A binder at this site has to satisfy the polar backbone of a β-strand while also fitting against a helix that mixes charged and greasy side chains. The target is a DUF2007 domain-containing protein from a candidate division KSB1 bacterium, and the binder is a nanobody. All structures and effects on binding here are computed, not measured.

Target: MRQKQVVVGKFDNAFEAEIAKGHLAAAGIDASILKDDGGGMFPSLQQTAGVQLVVAETQEKEARAILQEKSILT

Starting nanobody: QVQLVESGGGSVQAGGSLRLSCAASGSISSLNAMAWFRQAPGKGREGVAVIQVRTYYRDAVKGRFTISQDNAKNTLYLQMNSLKPEDTAMYYCAADKSILFGRRYLSSRYYDYWGQGTQVTVSS

Predicted complex (target, then binder):
């Protein structure tokens, strides 16, 4: 069943996003990393969003709380 | 939907002070990062100060500018002291729902919501 996804984190690079994804996975939250590449189709804005981490909308609140806690520690 | 409205801009002599306000309305409980940006004529939009969990400042304004937030009113402030002519710019309030990581806090490309700006002019 496909669920609506929301962006919960934005990162300078994929390595930082993978670390954050791992933290969410440890809490049982399935997250995906999206890169702002040619598939994003915003060439006039020169890759406006960077590297993004998305989760199902139903897990947004828990995911944001976990990521906010981890951003303090880093 | 989030709406941001800046106020408090104006003209001031060098060495003076101004306080900018940004009123956020709409779905503001989902906001995480808030920031001030500025853009002088012919230049790119540059980050000035950001508040997420901690505050973050562009080096050129450290010690002179203070970003703060009124929890009861969802209002963002920028207290600007010891103003210099090079601080002359259109100042914009910006916000984003996601958690921002790394050193890109001051990059305009990471913020989804923007006000229309308020002009600050500092004369020598």
């Amino acid at each position: 069943m496909r669920q609506k996804q929301v962006v919960v984190g934005k990162f300078d690079n994929a390595f930082e996003a993978e670390i954050a994804k791992g933290h969410l996975a440890a809490a049982g939250i399935d997250a995906s990393i999206l890169k702002d590449d040619g598939g994003g189709m915003f060439p006039s804005l020169q890759q406006t969003a960077g590297v993004q981490l998305v989760v199902a909308e139903t897990q947004e609140k828990e995911a944001r709380a976990i990521l906010q806690e981890k951003s303090i520690l880093t | 939907q989030v709406q941001l409205v800046e106020s408090g801009g104006g003209s001031v002599q060098a060495g003076g002070s101004l306080r900018l306000s940004c009123a956020a309305s709409g779905s503001i409980s989902s906001l995480n990062a808030m920031a001030w940006f500025r853009q002088a004529p012919g230049k790119g939009r540059e980050g000035v100060a950001v508040i997420q969990v901690r505050t973050y400042y562009r080096d050129a304004v450290k010690g002179r500018f203070t970003i703060s937030q009124d929890n009861a009113k969802n209002t963002l402030y920028l207290q600007m002291n010891s103003l210099k002519p090079e601080d002359t710019a259109m100042y914009y309030c910006a916000a984003d729902k996601s958690i921002l990581f790394g050193r890109r806090y001051l990059s305009s490309r990471y913020y989804d919501y923007w006000g229309q700006g308020t002009q600050v002019t500092v004369s020598s």

Numbering runs sequentially along each chain, without an antibody scheme, and every replacement is in the nanobody. At the start, its CDR3 pairs backbone to backbone with target Val8 and Lys10 and reaches the helix carrying Arg64, Leu67 and Gln68.

Ser30Thr, in CDR1, seems not to matter for predicted binding, so the starting design remains the current lead. The serine's backbone hydrogen-bonds to target Arg64, whereas threonine only grazes that residue. Apparently this bond can loosen at little cost.

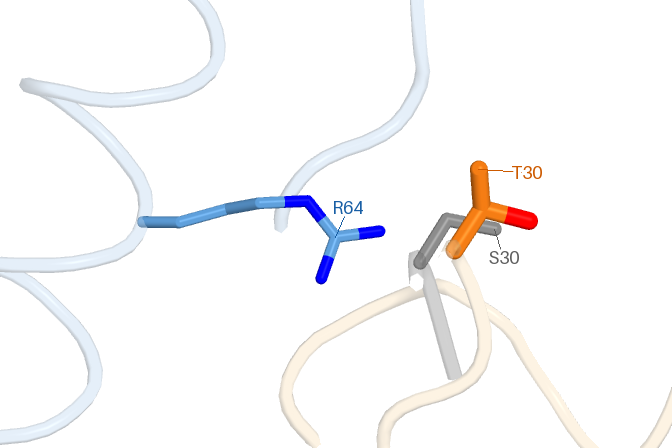
Ser30Thr beside target Arg64, with the old side chain gray, the new one orange and target residues blue. These views use one predicted model apiece and draw its polar contacts as dashes; the text follows the consensus of the predictions, so the two can differ.

With Phe101Tyr, in CDR3, modelled target engagement falls, and phenylalanine stays. Its backbone pairs with target Lys10 while its ring rests against Phe11, Leu67 and Ser71. The variant cannot be placed reliably, but this largely nonpolar patch may accommodate an added hydroxyl poorly.

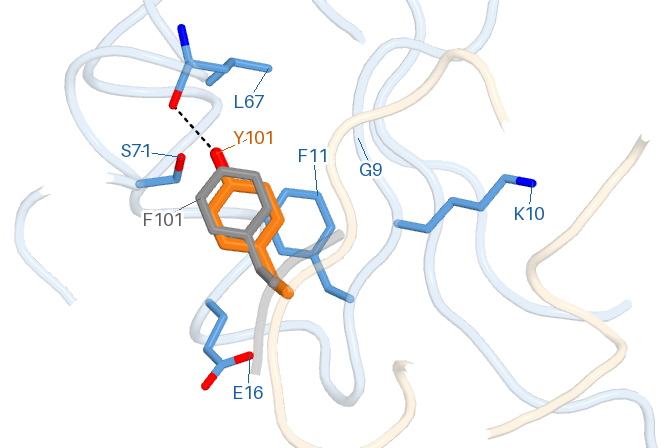
Phe101Tyr with target Gly9, Lys10, Phe11, Glu16, Leu67 and Ser71.

The Lys97Tyr/Ile99Ser variant is expected to bind less tightly than the current lead and is dropped. The backbone of Lys97 bonds to target Arg64, and Ile99 pairs with the target strand while covering Leu67 and Gln68. No dependable pose emerges. Serine would give up nonpolar surface and tyrosine a positive charge, and either could be responsible.

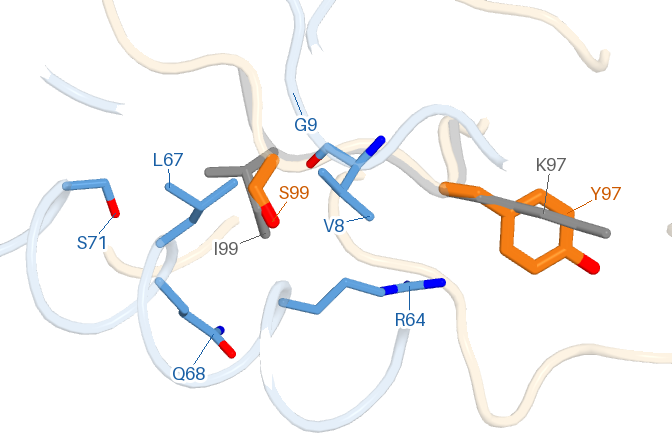
Lys97Tyr/Ile99Ser laid onto the earlier pose, with target Val8, Gly9, Arg64, Leu67, Gln68 and Ser71.

Lys97Arg/Arg103Ser seems to help predicted binding and becomes the current lead. Arg97 keeps the backbone bond to target Arg64 and adds a salt bridge to Glu60, perhaps through its longer reach. Ser103 barely retains contact with target Asp12, whose backbone now bonds to binder Tyr110. The salt bridge is an attractive explanation, though the two replacements are not separated.

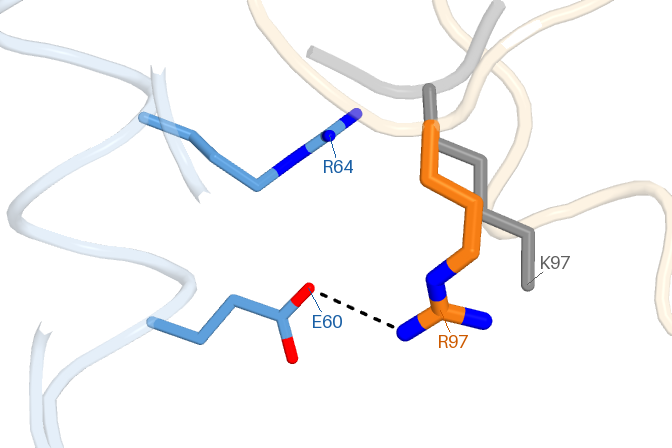
Lys97Arg with target Glu60 and Arg64.

For Ser98Thr/Leu100Ser, computed engagement is sharply reduced, and neither replacement is kept. Ser98 lies along the target strand from Val7 to Lys10, and Leu100 leans on Lys10. The variant has no trustworthy pose. Threonine's extra methyl could crowd the strand, or losing leucine could uncover the lysine's hydrocarbon stem.

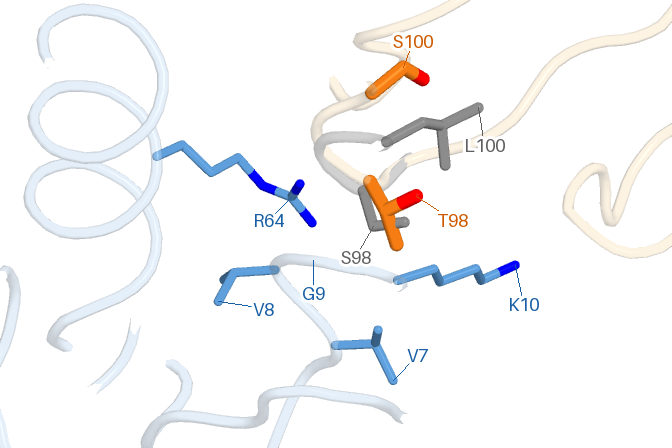
Ser98Thr/Leu100Ser with target Val7, Val8, Gly9, Lys10 and Arg64.

Ser98Ala/Ile99Val/Arg104Leu should, by prediction, bind more tightly than the current lead, and all three carry forward. Ala98 and Val99 preserve their predecessors' contacts with smaller side chains. Leu104 still touches target Asp12 and adds Phe11, a natural partner for leucine, while binder Tyr110 loses its bonds to the backbone of those residues. Better nonpolar packing may outweigh that loss, but the credit belongs to the set.

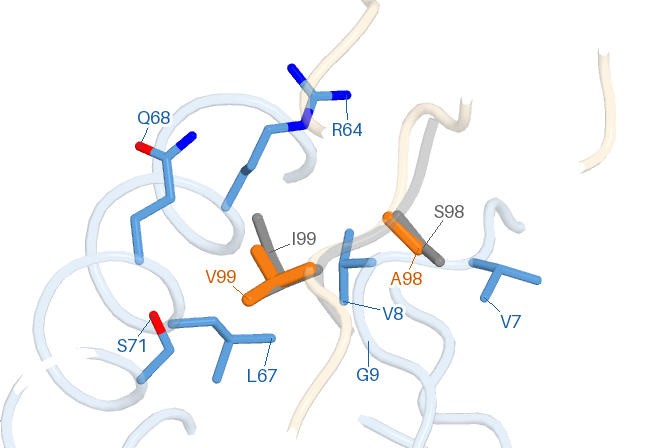
Ser98Ala and Ile99Val with target Val7, Val8, Gly9, Arg64, Leu67, Gln68 and Ser71.

Phe101Asn seems to hurt predicted binding badly and is discarded. The model cannot settle on a pose, and a small amide is a poor substitute for a ring against target Phe11 and Leu67. Taken with the tyrosine result, this suggests a preference for a large, wholly nonpolar side chain.

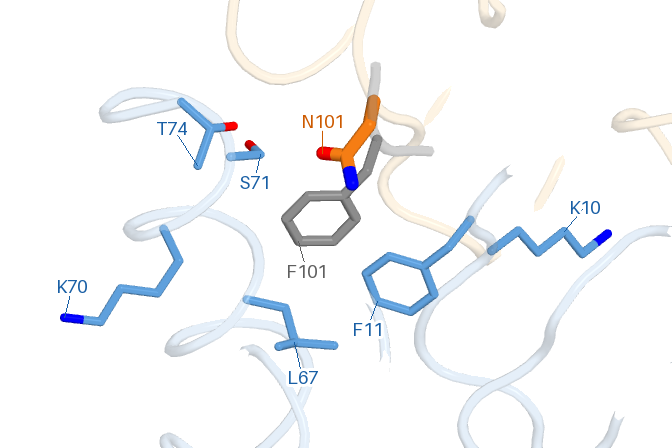
Phe101Asn laid onto the earlier pose, with target Lys10, Phe11, Leu67, Lys70, Ser71 and Thr74.

With Arg109Ile, modelled engagement is comparable to that of the current lead, which keeps its arginine. This CDR3 residue bonds to the backbone of target Thr48 and touches Ala49, whereas isoleucine simply packs against both. Polar and nonpolar contact appear to serve about equally here.

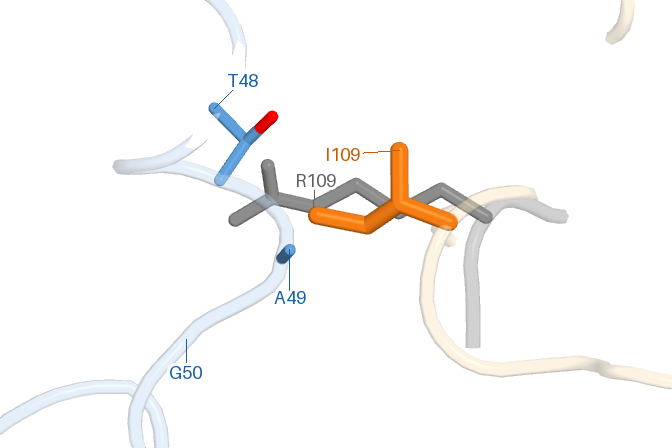
Arg109Ile with target Thr48, Ala49 and Gly50.

The Ala98Ile variant is expected to bind far less tightly, so alanine stays. Its methyl sits against target Val7 through Lys10, right beside the paired backbones. A branched side chain plausibly pries them apart, though there is no reliable pose to confirm it.

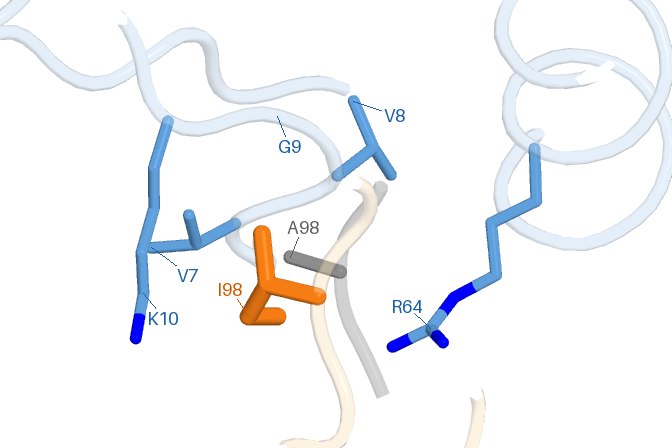
Ala98Ile with target Val7, Val8, Gly9, Lys10 and Arg64.

Ala98Met seems to hurt predicted binding severely and is set aside. It too leaves the pose unresolved. Methionine is unbranched and flexible, so the trouble against the target strand is probably volume itself, consistent with serine and alanine both fitting.

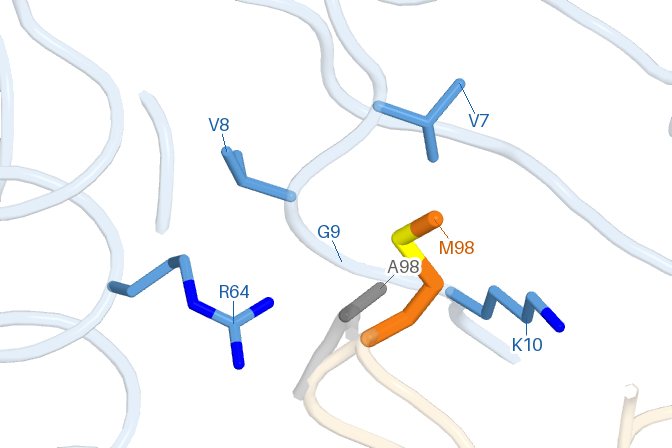
Ala98Met with target Val7, Val8, Gly9, Lys10 and Arg64.

For Val99Phe/Leu100Tyr/Asp112Glu, computed engagement falls far below that of the current lead, which stands. The original residues all meet target Lys10, through backbone pairing, packing and a salt bridge respectively. Enlarging them together may overcrowd the area, but with no credible pose, none can be singled out.

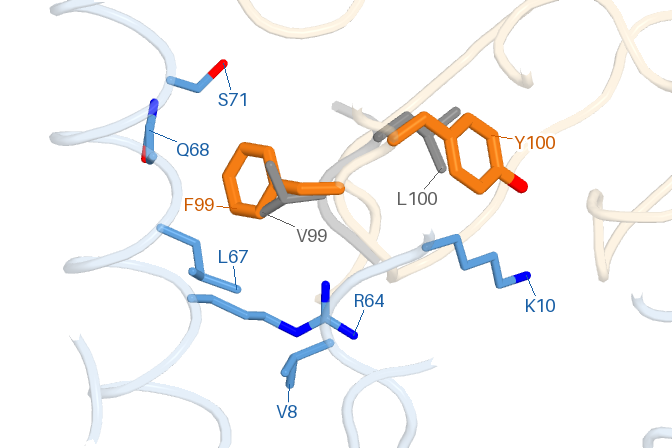
Val99Phe and Leu100Tyr with target Val8, Lys10, Arg64, Leu67, Gln68 and Ser71.

The Asn32Ser variant, altered in CDR1, is predicted to bind more tightly and becomes the current lead. Serine keeps asparagine's hydrogen bond to target Gln68 and also packs against Arg64. The shorter side chain may let this loop sit closer to the helix.

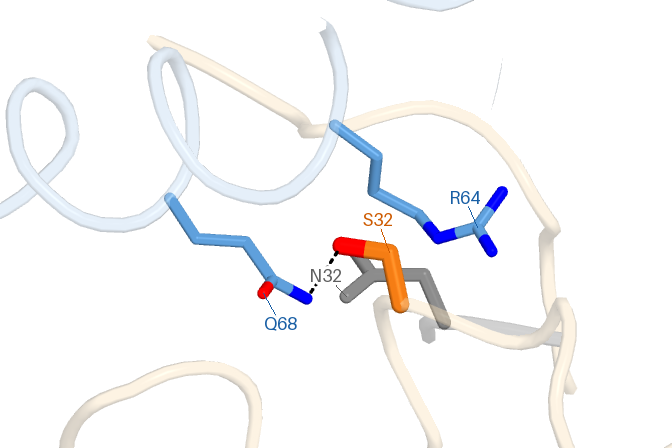
Asn32Ser with target Arg64 and Gln68.

Asp96Glu/Val99Tyr seems to hurt predicted binding greatly and is not retained. Glu96 keeps the salt bridge to target Lys10, and Tyr99 keeps valine's strand pairing and helix contacts. Nearby, binder Ser32 and Val53 both lose target Gln68, although Ser32 and Arg97 gain bonds to Arg64. The ring may be displacing its neighbors, but the contacts hardly explain so large a drop.

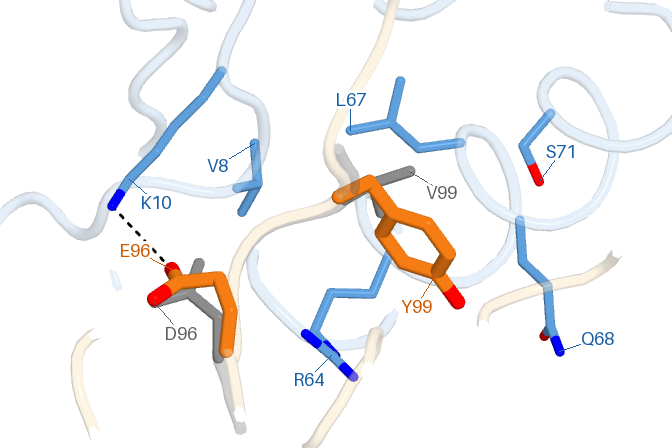
Asp96Glu/Val99Tyr with target Val8, Lys10, Arg64, Leu67, Gln68 and Ser71.

With Ser32Ile, modelled engagement is reduced, and serine stays. Isoleucine touches target Arg64 and Gln68 but cannot hydrogen-bond through its side chain. Binder Ser30 also loses its bond to Arg64, and Arg97 trades its Glu60 salt bridge for a backbone bond to Arg64. Something small and polar appears to suit this spot better.

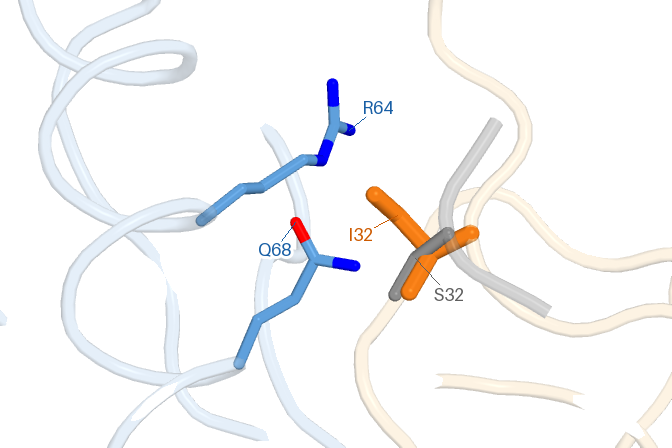
Ser32Ile with target Arg64 and Gln68.

The Ser107Arg variant is expected to bind more tightly than the current lead and takes its place. Neither side chain at this CDR3 position makes lasting contact with the target, so the contacts do not explain the gain.

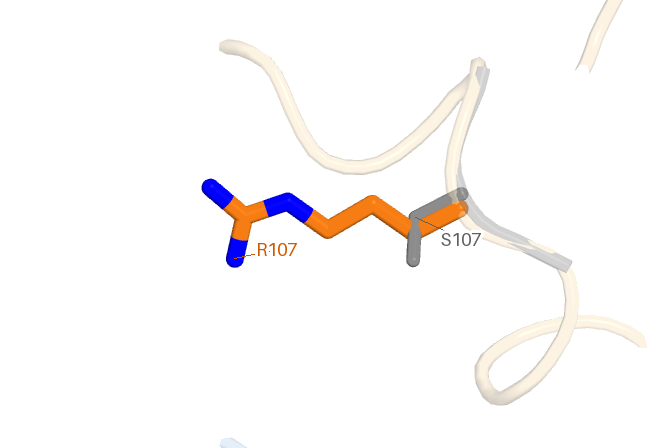
Ser107Arg, with no target residue close enough to be drawn.

Tyr105Trp seems to help predicted binding and is carried forward. Tryptophan keeps tyrosine's packing on target Leu73 and its bond to the Thr74 backbone, though it no longer packs on Thr74. Binder Gln52 joins in against Leu73, while Ser32 loses its packing on target Arg64 and Asp112 its salt bridge to Lys10. The broader ring may cover the leucine well enough to compensate.

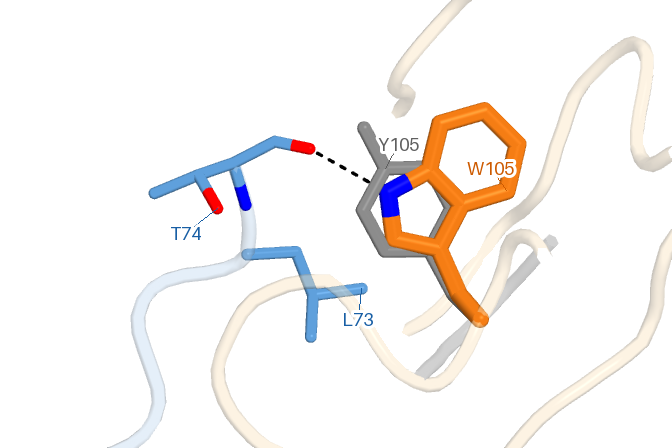
Tyr105Trp with target Leu73 and Thr74.

For Val53Ile/Arg97Tyr/Gly102Phe, computed engagement is greatly reduced, and the current lead holds. In CDR2, Ile53 contacts target Ile72 where valine met Gln68. Tyr97 gives up the Glu60 salt bridge and settles against Arg64. Gly102 pairs with the backbone of target Ile72 and Thr74, whereas Phe102 makes no stable contact, and binder Gln52 and Tyr56 lose Leu73. Glycine may permit a close approach to the target's tail, although the replacements cannot be judged separately.

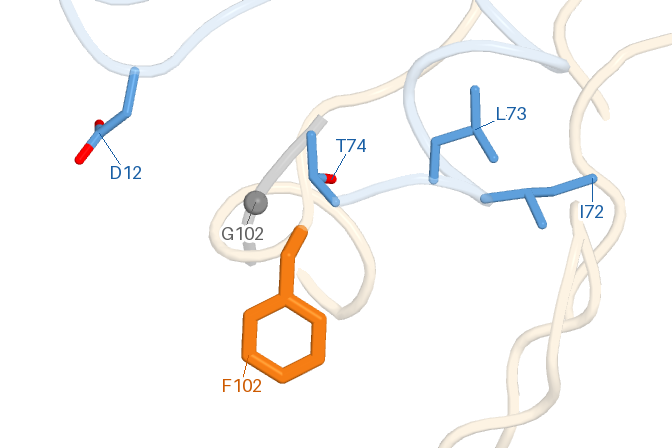
Gly102Phe with target Asp12, Ile72, Leu73 and Thr74.

The best design overall is therefore Asn32Ser/Lys97Arg/Ser98Ala/Ile99Val/Arg103Ser/Arg104Leu/Tyr105Trp/Ser107Arg. It is predicted to bind far better than the starting nanobody, with a confidently modelled interface.

Final nanobody: QVQLVESGGGSVQAGGSLRLSCAASGSISSLSAMAWFRQAPGKGREGVAVIQVRTYYRDAVKGRFTISQDNAKNTLYLQMNSLKPEDTAMYYCAADRAVLFGSLWLRSRYYDYWGQGTQVTVSS

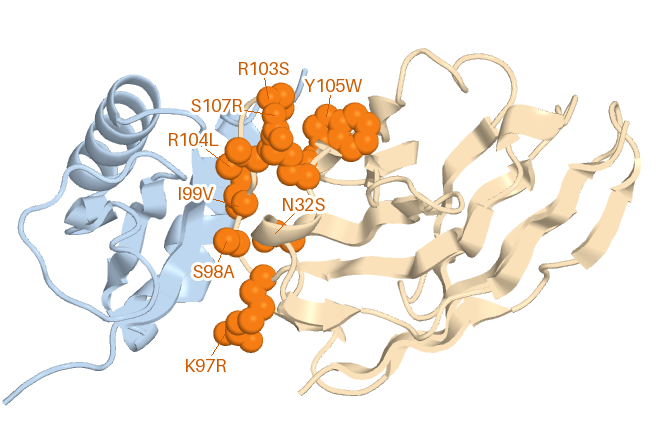
The final complex, with the target pale blue, the binder pale orange and side chains that differ from the start as orange spheres.

The predictions favor a CDR3 that pairs with the target strand through the backbone of residues 99 and 101. Binder position 98 needs to be tiny, and 101 does best as phenylalanine against target Phe11 and Leu67. Position 32 prefers serine near target Gln68, and 105 tryptophan against Leu73. Arg107 is favored for reasons unknown, while positions 30 and 109 tolerate the replacements tried.

Less certainly, since the evidence comes from combined replacements, the predictions favor a modest aliphatic residue at 99, leucines at 100 and 104, and glycine at 102 beside the target's tail. They also favor Asp96 and Arg97 opposite target Lys10 and Glu60. The clearest things to avoid are bulk at 98, polar groups at 101 and isoleucine at 32, and every design with an aromatic ring at 97 or 99 fares worse in the model.